# Side-chain requirements of a minibinder for a DUF4440 domain-containing protein

The surface covered by the binder consists mainly of β-strands and their adjoining loops, where aromatic and aliphatic side chains lie among polar groups and accessible backbone. It belongs to a DUF4440 domain-containing protein from Lactobacillaceae, and the binder is an 80-residue miniprotein.

Target sequence: MTVKINEERAVARVVHQQVQGMLEKNLELLDQVIAPNAKLVHITGTVQSKAEWLQQIRLGRMHYFSSHEVLFQVVVKGKQAQVVMRNELDARIYGFRNTWPLQSKVELVKGPHGWQIIASHASMY

Starting binder sequence: EYEHMNISEEQFNEMEKKYEFAENMYIAYDKKSKYYRIFYLFKGKFVLLFVAKTRKEAEEKAREYNEIAKEQLRKGTLFE

Co-folded model of the target and the binder:
């Protein structure tokens, strides 16, 4: 229905802004779309806080060149949402550049200022 | 802080077709993802460097990464 479709678009916009922020090294945008207590789980299973994750980008230890979206699915349930996306992500990590086939399971909540990411779990597809 | 790219020894042991490509550089097959993974053994930890769909691609990249790793190790900058 119209309200649900609008919420799905709002959620999608937030997750796409995360990808945009990564590609542009836009720390202000990344700070806006990720909740303060968010947890980001990497393909190795290591968990980083929002601050730790942003620091790696700020210092250039993770640098993202391009992202090719292969899958993007949104589910909204009230004030909670989940996105499953698959991207071919061209990144340089600690000096080693390659294209990663990443699946991200992203969890969002809607707060007083809109949707924010509270968790992201990366794996390979 | 490269620690987020570390994998546990248990995770490494679960992989198939493991072999040492060069000093401190390992290639293994992860049947769950169906990718070859290239690792560097640094300060007792396996650091994930790259994934590849074929063994040939994995070895080509491992060769390239090995040269990079050797130079960075000599300069004291590896994983800085």
């Amino acid at each position: 229905m119209t309200v649900k479709i609008n919420e799905e678009r709002a959620v999608a916009r937030v997750v796409h802004q995360q990808v945009q922020g990564m590609l542009e090294k836009n720390l202000e945008l990344l700070d806006q779309v990720i909740a303060p207590n968010a947890k980001l789980v990497h393909i190795t299973g290591t968990v980083q806080s929002k601050a730790e994750w942003l620091q790696q980008i700020r210092l250039g230890r993770m640098h993202y060149f391009s992202s090719h979206e292969v899958l993007f699915q949104v589910v909204v349930k009230g004030k909670q949402a989940q996105v499953v996306m698959r991207n071919e992500l061209d990144a340089r990590i600690y000096g080693f550049r390659n294209t990663w086939p990443l699946q991200s399971k992203v969890e969002l909540v809607k707060g007083p200022h809109g949707w924010q990411i509270i968790a992201s779990h990366a794996s390979m597809y | 802080e490269y620690e987020h790219m570390n994998i546990s020894e248990e995770q490494f042991n679960e992989m198939e077709k493991k072999y040492e490509f060069a000093e401190n550089m390992y290639i293994a097959y992860d049947k769950k993802s169906k990718y070859y993974r290239i690792f560097y053994l640094f300060k007792g930890k396996f650091v994930l460097l790259f994934v590849a769909k074929t063994r040939k691609e994995a070895e080509e990249k491992a060769r390239e990464y090995n040269e990079i790793a050797k130079e960075q190790l000599r300069k004291g900058t590896l994983f800085e």

All structures and binding effects described here, however plausible, are computed and have not been measured. Each variant is made from, and compared with, the best design up to that point, called the incumbent. Mutations always refer to the binder.

## Helix 2 and the N-terminal loop

Q72A, in helix 2, is computed to be unfavorable relative to the starting design. The glutamine only grazes target Y94 and F96, yet the alanine variant cannot be placed reliably on the target. A long polar side chain may be useful here, although such marginal contacts do not establish why.

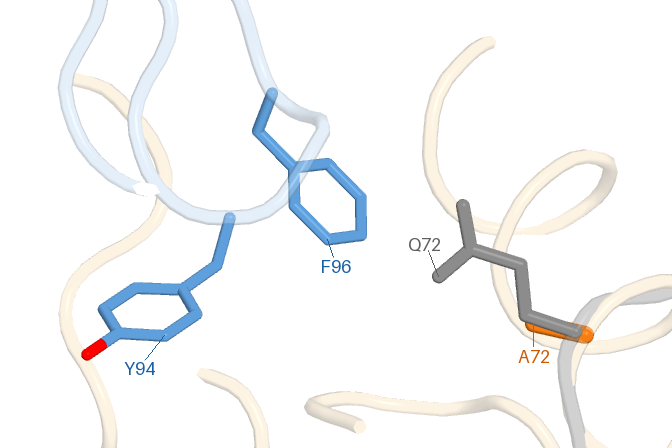
Q72A overlaid on the incumbent's pose, with the old side chain in gray, the new one in orange, and target Y94 and F96 in blue. These views use one predicted model apiece and draw its polar contacts as dashes; the description keeps to bonds found in a majority of the models.

Predicted affinity also decreases with Y65L, in the same helix. The tyrosine rests against target F96 and hydrogen-bonds to the backbone of target R97. Leucine has neither the ring nor the hydroxyl, and the variant's binding mode is uncertain. This mutation alone cannot distinguish between the two losses.

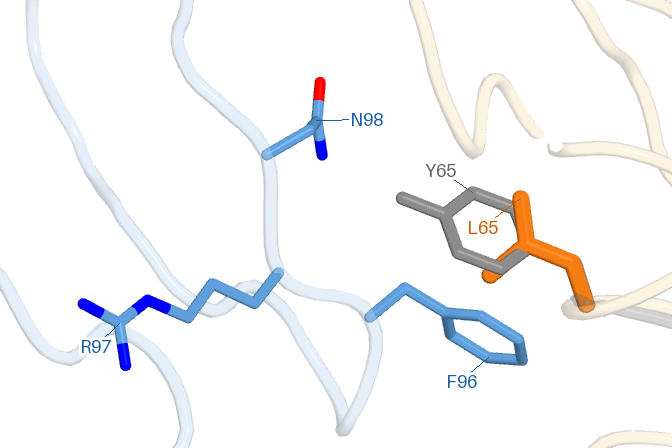
Y65L overlaid on the incumbent's pose, with target F96, R97 and N98.

I7K, in the N-terminal loop, causes a large decrease in predicted affinity. The isoleucine lies against target T44, whereas lysine yields no well-defined complex. A plausible reading is that a flexible, charged side chain is a poor substitute for a compact nonpolar one beside the threonine.

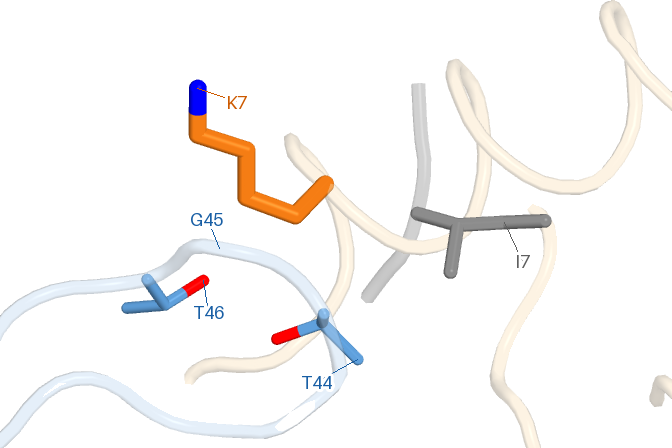
I7K superimposed on the incumbent's pose, near target T44, G45 and T46.

At the neighboring position, N6Q leaves predicted affinity essentially unchanged. Both amides make only glancing contact with target T44 and T46. Elsewhere, binder H4 gains a hydrogen bond to target Q48, while binder R37 loses contact with target M124. The starting design remains the incumbent.

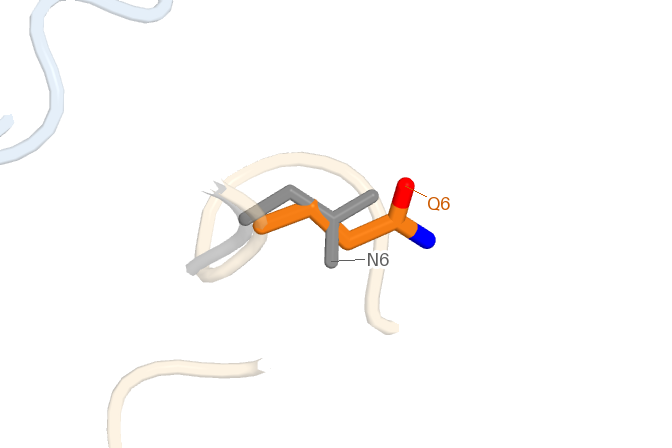
N6Q, with no target residue close enough to be drawn.

N6A is computed to be favorable and is carried forward. Alanine, like asparagine, only skims target T44 and T46, but other contacts shift. Binder H4 gains a hydrogen bond to target Y94, binder M5 meets the same tyrosine, and binder Y35 reaches target M124. Binder Q11 loses its hydrogen bond to the target T44 backbone, and binder R37 and V51 part from target M124 and P101, respectively. Since glutamine is neutral here, a smaller side chain may help indirectly by letting the loop settle differently.

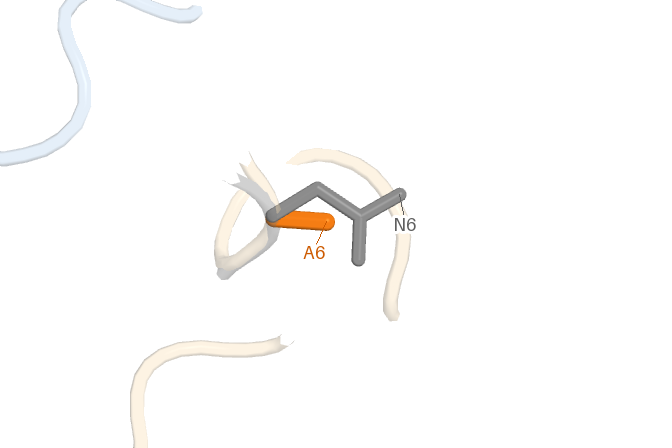
N6A, with no target residue near enough to appear.

## The two ends of the binder chain

Against the N6A incumbent, F79Y is computed to be strongly unfavorable. The phenylalanine, in the C-terminal loop, sits against target F96, and the tyrosine variant has no dependable modelled placement. Because the only addition is a hydroxyl, the site probably lacks either room or a hydrogen-bonding partner for it.

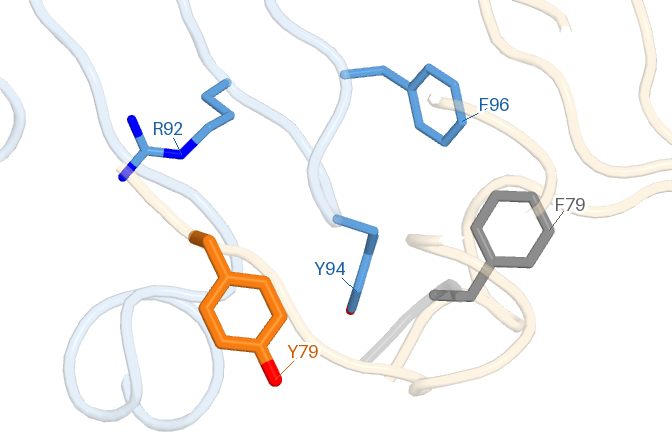
F79Y overlaid on the incumbent's pose, with target R92, Y94 and F96.

Predicted affinity decreases sharply with the adjacent mutation L78R. The leucine also covers target F96, and with arginine the position of the binder becomes uncertain. The likely cost is a charge introduced into a nonpolar cluster, perhaps compounded by repulsion from nearby target R61.

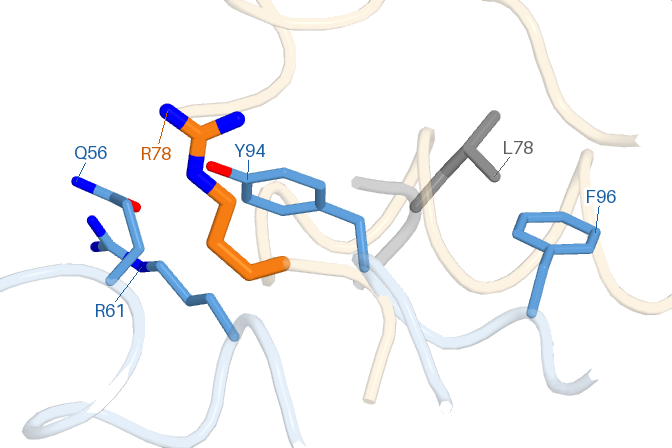
L78R superimposed on the incumbent's pose, with target Q56, R61, Y94 and F96.

With E1G, at the other terminus, predicted affinity increases, and the mutation joins N6A in the incumbent. The glutamate forms a salt bridge with target R61 and a backbone hydrogen bond to target Y94, while glycine keeps only the backbone bond. The contacts do not explain the gain, though greater backbone freedom may contribute.

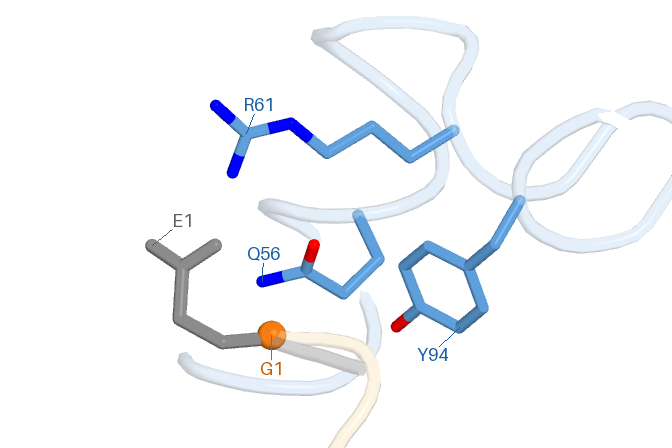
E1G beside target Q56, R61 and Y94.

H4L, further along the N-terminal loop, is computed to be unfavorable. The histidine nestles among target H42, Q48 and Y94, hydrogen-bonds to that tyrosine, and makes backbone hydrogen bonds to target T44 and T46. Leucine touches target T46, Q48 and Y94, but of those hydrogen bonds it keeps only the one to T44. New contacts from binder Q11 to the target T44 backbone and from binder Y35 to target Y125 do not compensate, suggesting that this partly polar site suits an imidazole better.

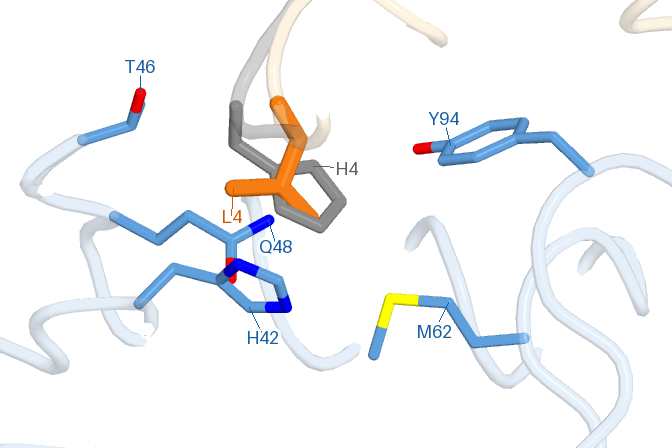
H4L among target H42, T46, Q48, M62 and Y94.

## Helix 2 and strand 4

R63K, in helix 2, decreases predicted affinity. Neither residue makes persistent contact with the target, and the charge is conserved, so the interface offers no explanation. An effect on the binder's own structure is possible.

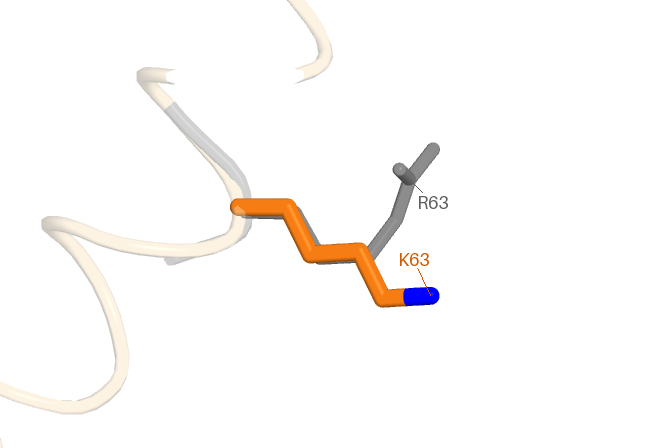
R63K, with no target residue within drawing distance.

In strand 4, V51E is computed to be highly unfavorable. The valine fits against target W100 and M124, whereas the glutamate variant has no trustworthy bound arrangement. Stripping water from a carboxylate to place it on this nonpolar patch would be costly, and glutamate also favors strand structure less than valine does.

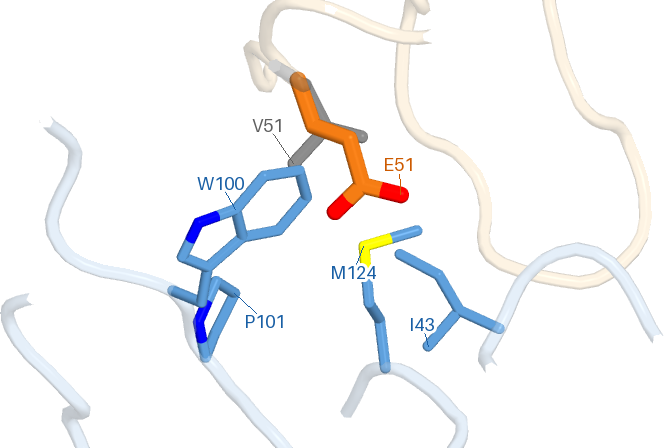
V51E overlaid on the incumbent's pose, with target I43, W100, P101 and M124.

One residue earlier, F50G produces a large increase in predicted affinity and enters the incumbent. The phenylalanine leans on target N98 and W100, which glycine scarcely reaches. However, backbone hydrogen bonds appear from binder V51 to target N98 and from binder Y2 to target Y94, and binder S33 meets target M124. Binder H4 and M5 lose their contacts with target Y94. The ring may have been holding strand 4 away from the target strand, so that removing it allows closer pairing.

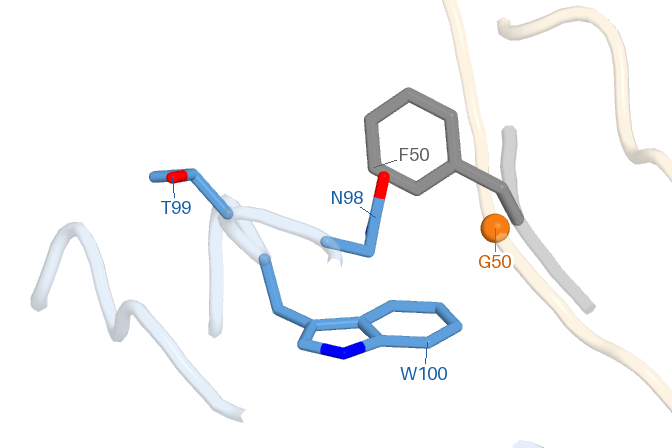
F50G opposite target N98, T99 and W100.

I68W, in helix 2, is computed to be strongly unfavorable against this new incumbent. Both side chains contact target F96, and binder H4 regains contact with target Y94. The variant nevertheless loses the hydrogen bonds from the binder V51 backbone to target N98 and from binder Q72 to the target Y94 backbone. The bulky indole probably wedges the two surfaces apart.

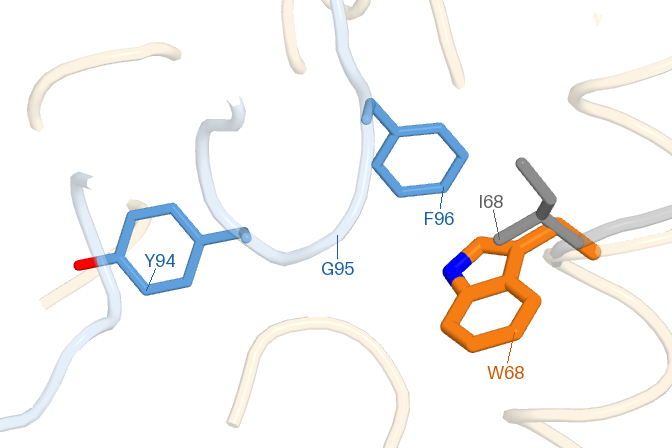
I68W next to target Y94, G95 and F96.

## The periphery and the patches around target F96 and T44

E16D has no appreciable effect on predicted affinity and is not retained. Neither acid engages the target consistently from this loop position, so shortening the side chain while keeping its charge plausibly matters little.

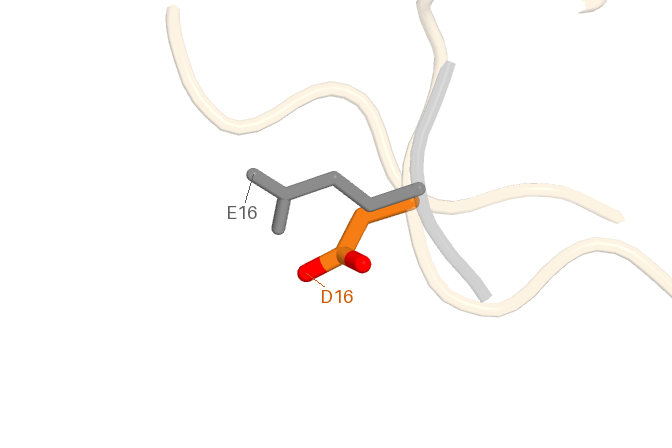
E16D, with no target residue close enough to be shown.

Y35M, in strand 3, is computed to be roughly neutral, and the incumbent stands. Methionine takes over the tyrosine's contact with target P101, although binder S33 loses touch with target M124. The proline appears to accept a flexible nonpolar partner about as readily as an aromatic one.

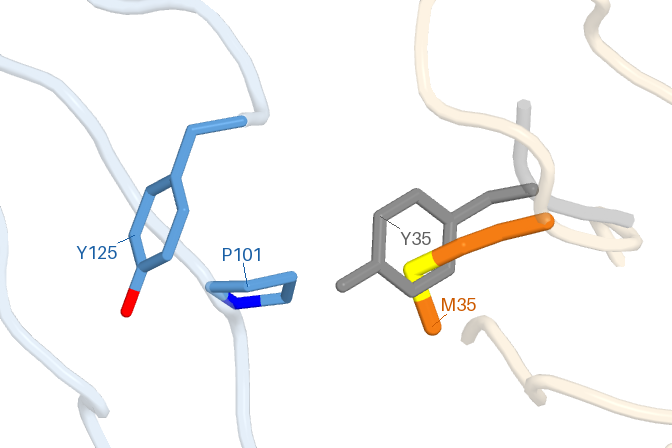
Y35M with target P101 and Y125.

Predicted affinity holds steady with A69V, in helix 2, so alanine stays. Both residues abut target F96. There seems to be room for a small branched side chain here, but no evident benefit from the extra nonpolar surface.

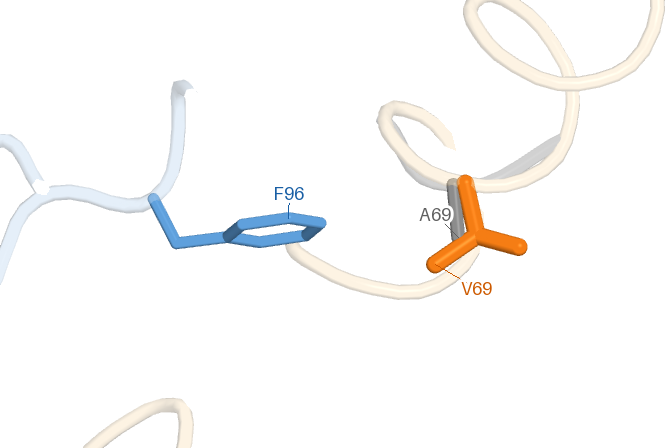
A69V beside target F96.

At the C-terminus, E80Q makes little difference to predicted affinity and is not adopted. The glutamate forms a backbone hydrogen bond to target R61, whereas glutamine merely brushes target R61 and Y94. Neither that bond nor the side-chain charge appears to contribute much.

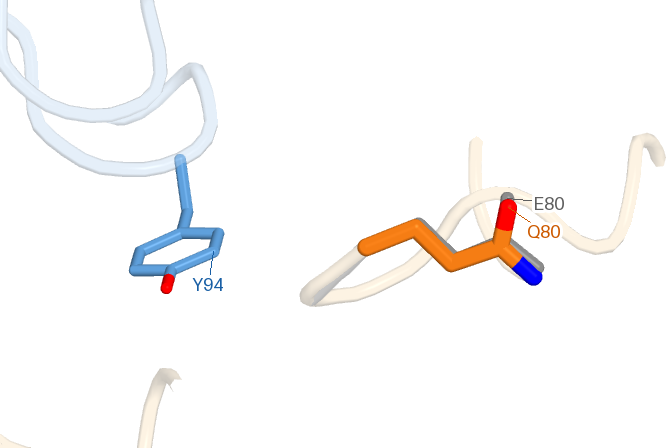
E80Q near target Y94.

Y65F, in helix 2, is computed to be about neutral, leaving the incumbent in place. Phenylalanine gives up the hydrogen bond to the target R97 backbone but lies against both target F96 and R97. Together with the unfavorable Y65L result, this suggests that the aromatic ring matters and the hydroxyl is dispensable.

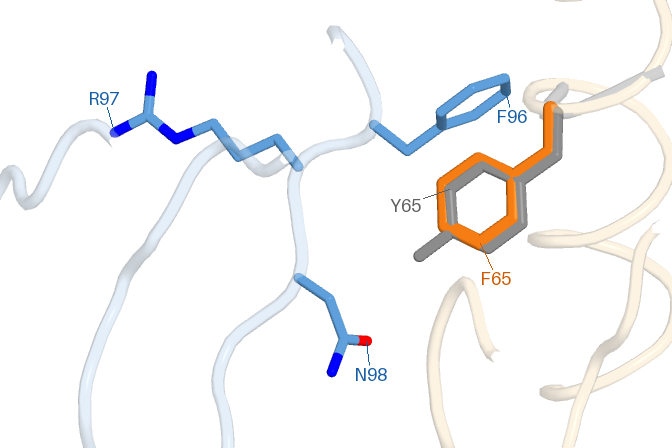
Y65F with target F96, R97 and N98.

With I7V, in the N-terminal loop, predicted affinity stays much the same, and isoleucine is kept. Valine preserves the contact with target T44, while binder S33 separates from target M124. The contrast with I7K suggests that a branched nonpolar side chain matters more here than its exact length.

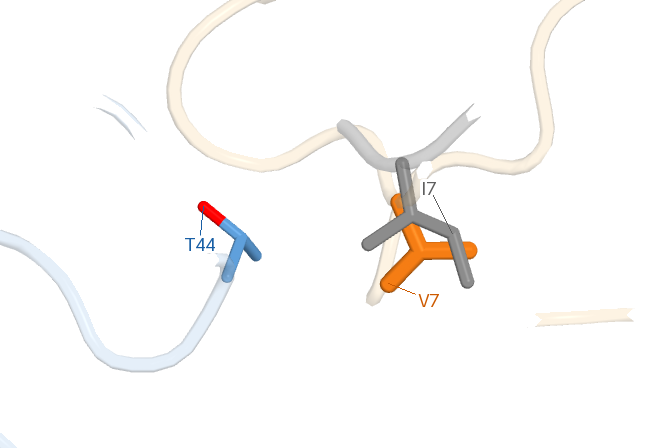
I7V beside target T44.

## The interface as a whole

The best design overall carries E1G, N6A and F50G. Its predicted affinity is far higher than that of the starting design, and its interface is modelled with confidence.

Final binder sequence: GYEHMAISEEQFNEMEKKYEFAENMYIAYDKKSKYYRIFYLFKGKFVLLGVAKTRKEAEEKAREYNEIAKEQLRKGTLFE

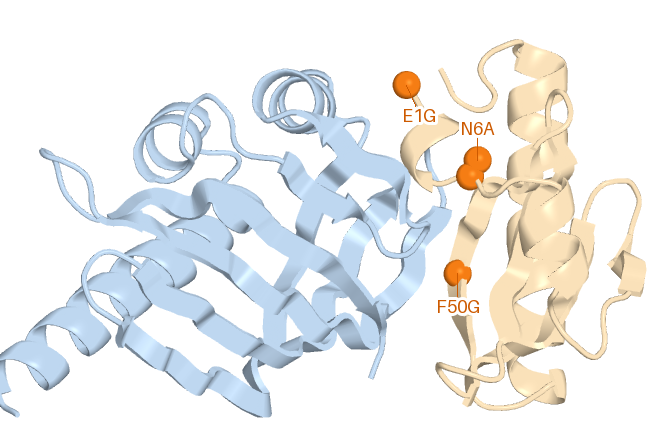
The final complex, with the target in pale blue, the binder in pale orange, and the E1G, N6A and F50G sites as orange spheres.

The predictions favor a closely fitted nonpolar cluster around target F96, supplied by binder Y65, I68, A69, L78 and F79. The preferred side chains are an aromatic ring at 65, a moderately sized aliphatic group at 68, a small residue at 69, leucine at 78 and phenylalanine at 79. Beside this cluster, binder Q72 hydrogen-bonds to the target Y94 backbone and is preferred to alanine.

Along the target strand bearing N98 and W100, the models favor close backbone approach, with glycine at binder position 50 and valine at 51 to cover target W100 and M124. Near target T44, they favor histidine at binder position 4, alanine over an amide at 6, and isoleucine or valine at 7. Glycine is preferred to glutamate at binder position 1, while positions 16, 35 and 80 tolerate the replacements tried.

The changes to avoid in the binder, according to the predictions, are charges at 7, 51 or 78, bulky rings at 50 or 68, a hydroxyl on the ring at 79 and, for unclear reasons, lysine at 63. Overall, predicted affinity is highest when side chains cover the target's nonpolar patches while leaving room for backbone hydrogen bonds to form.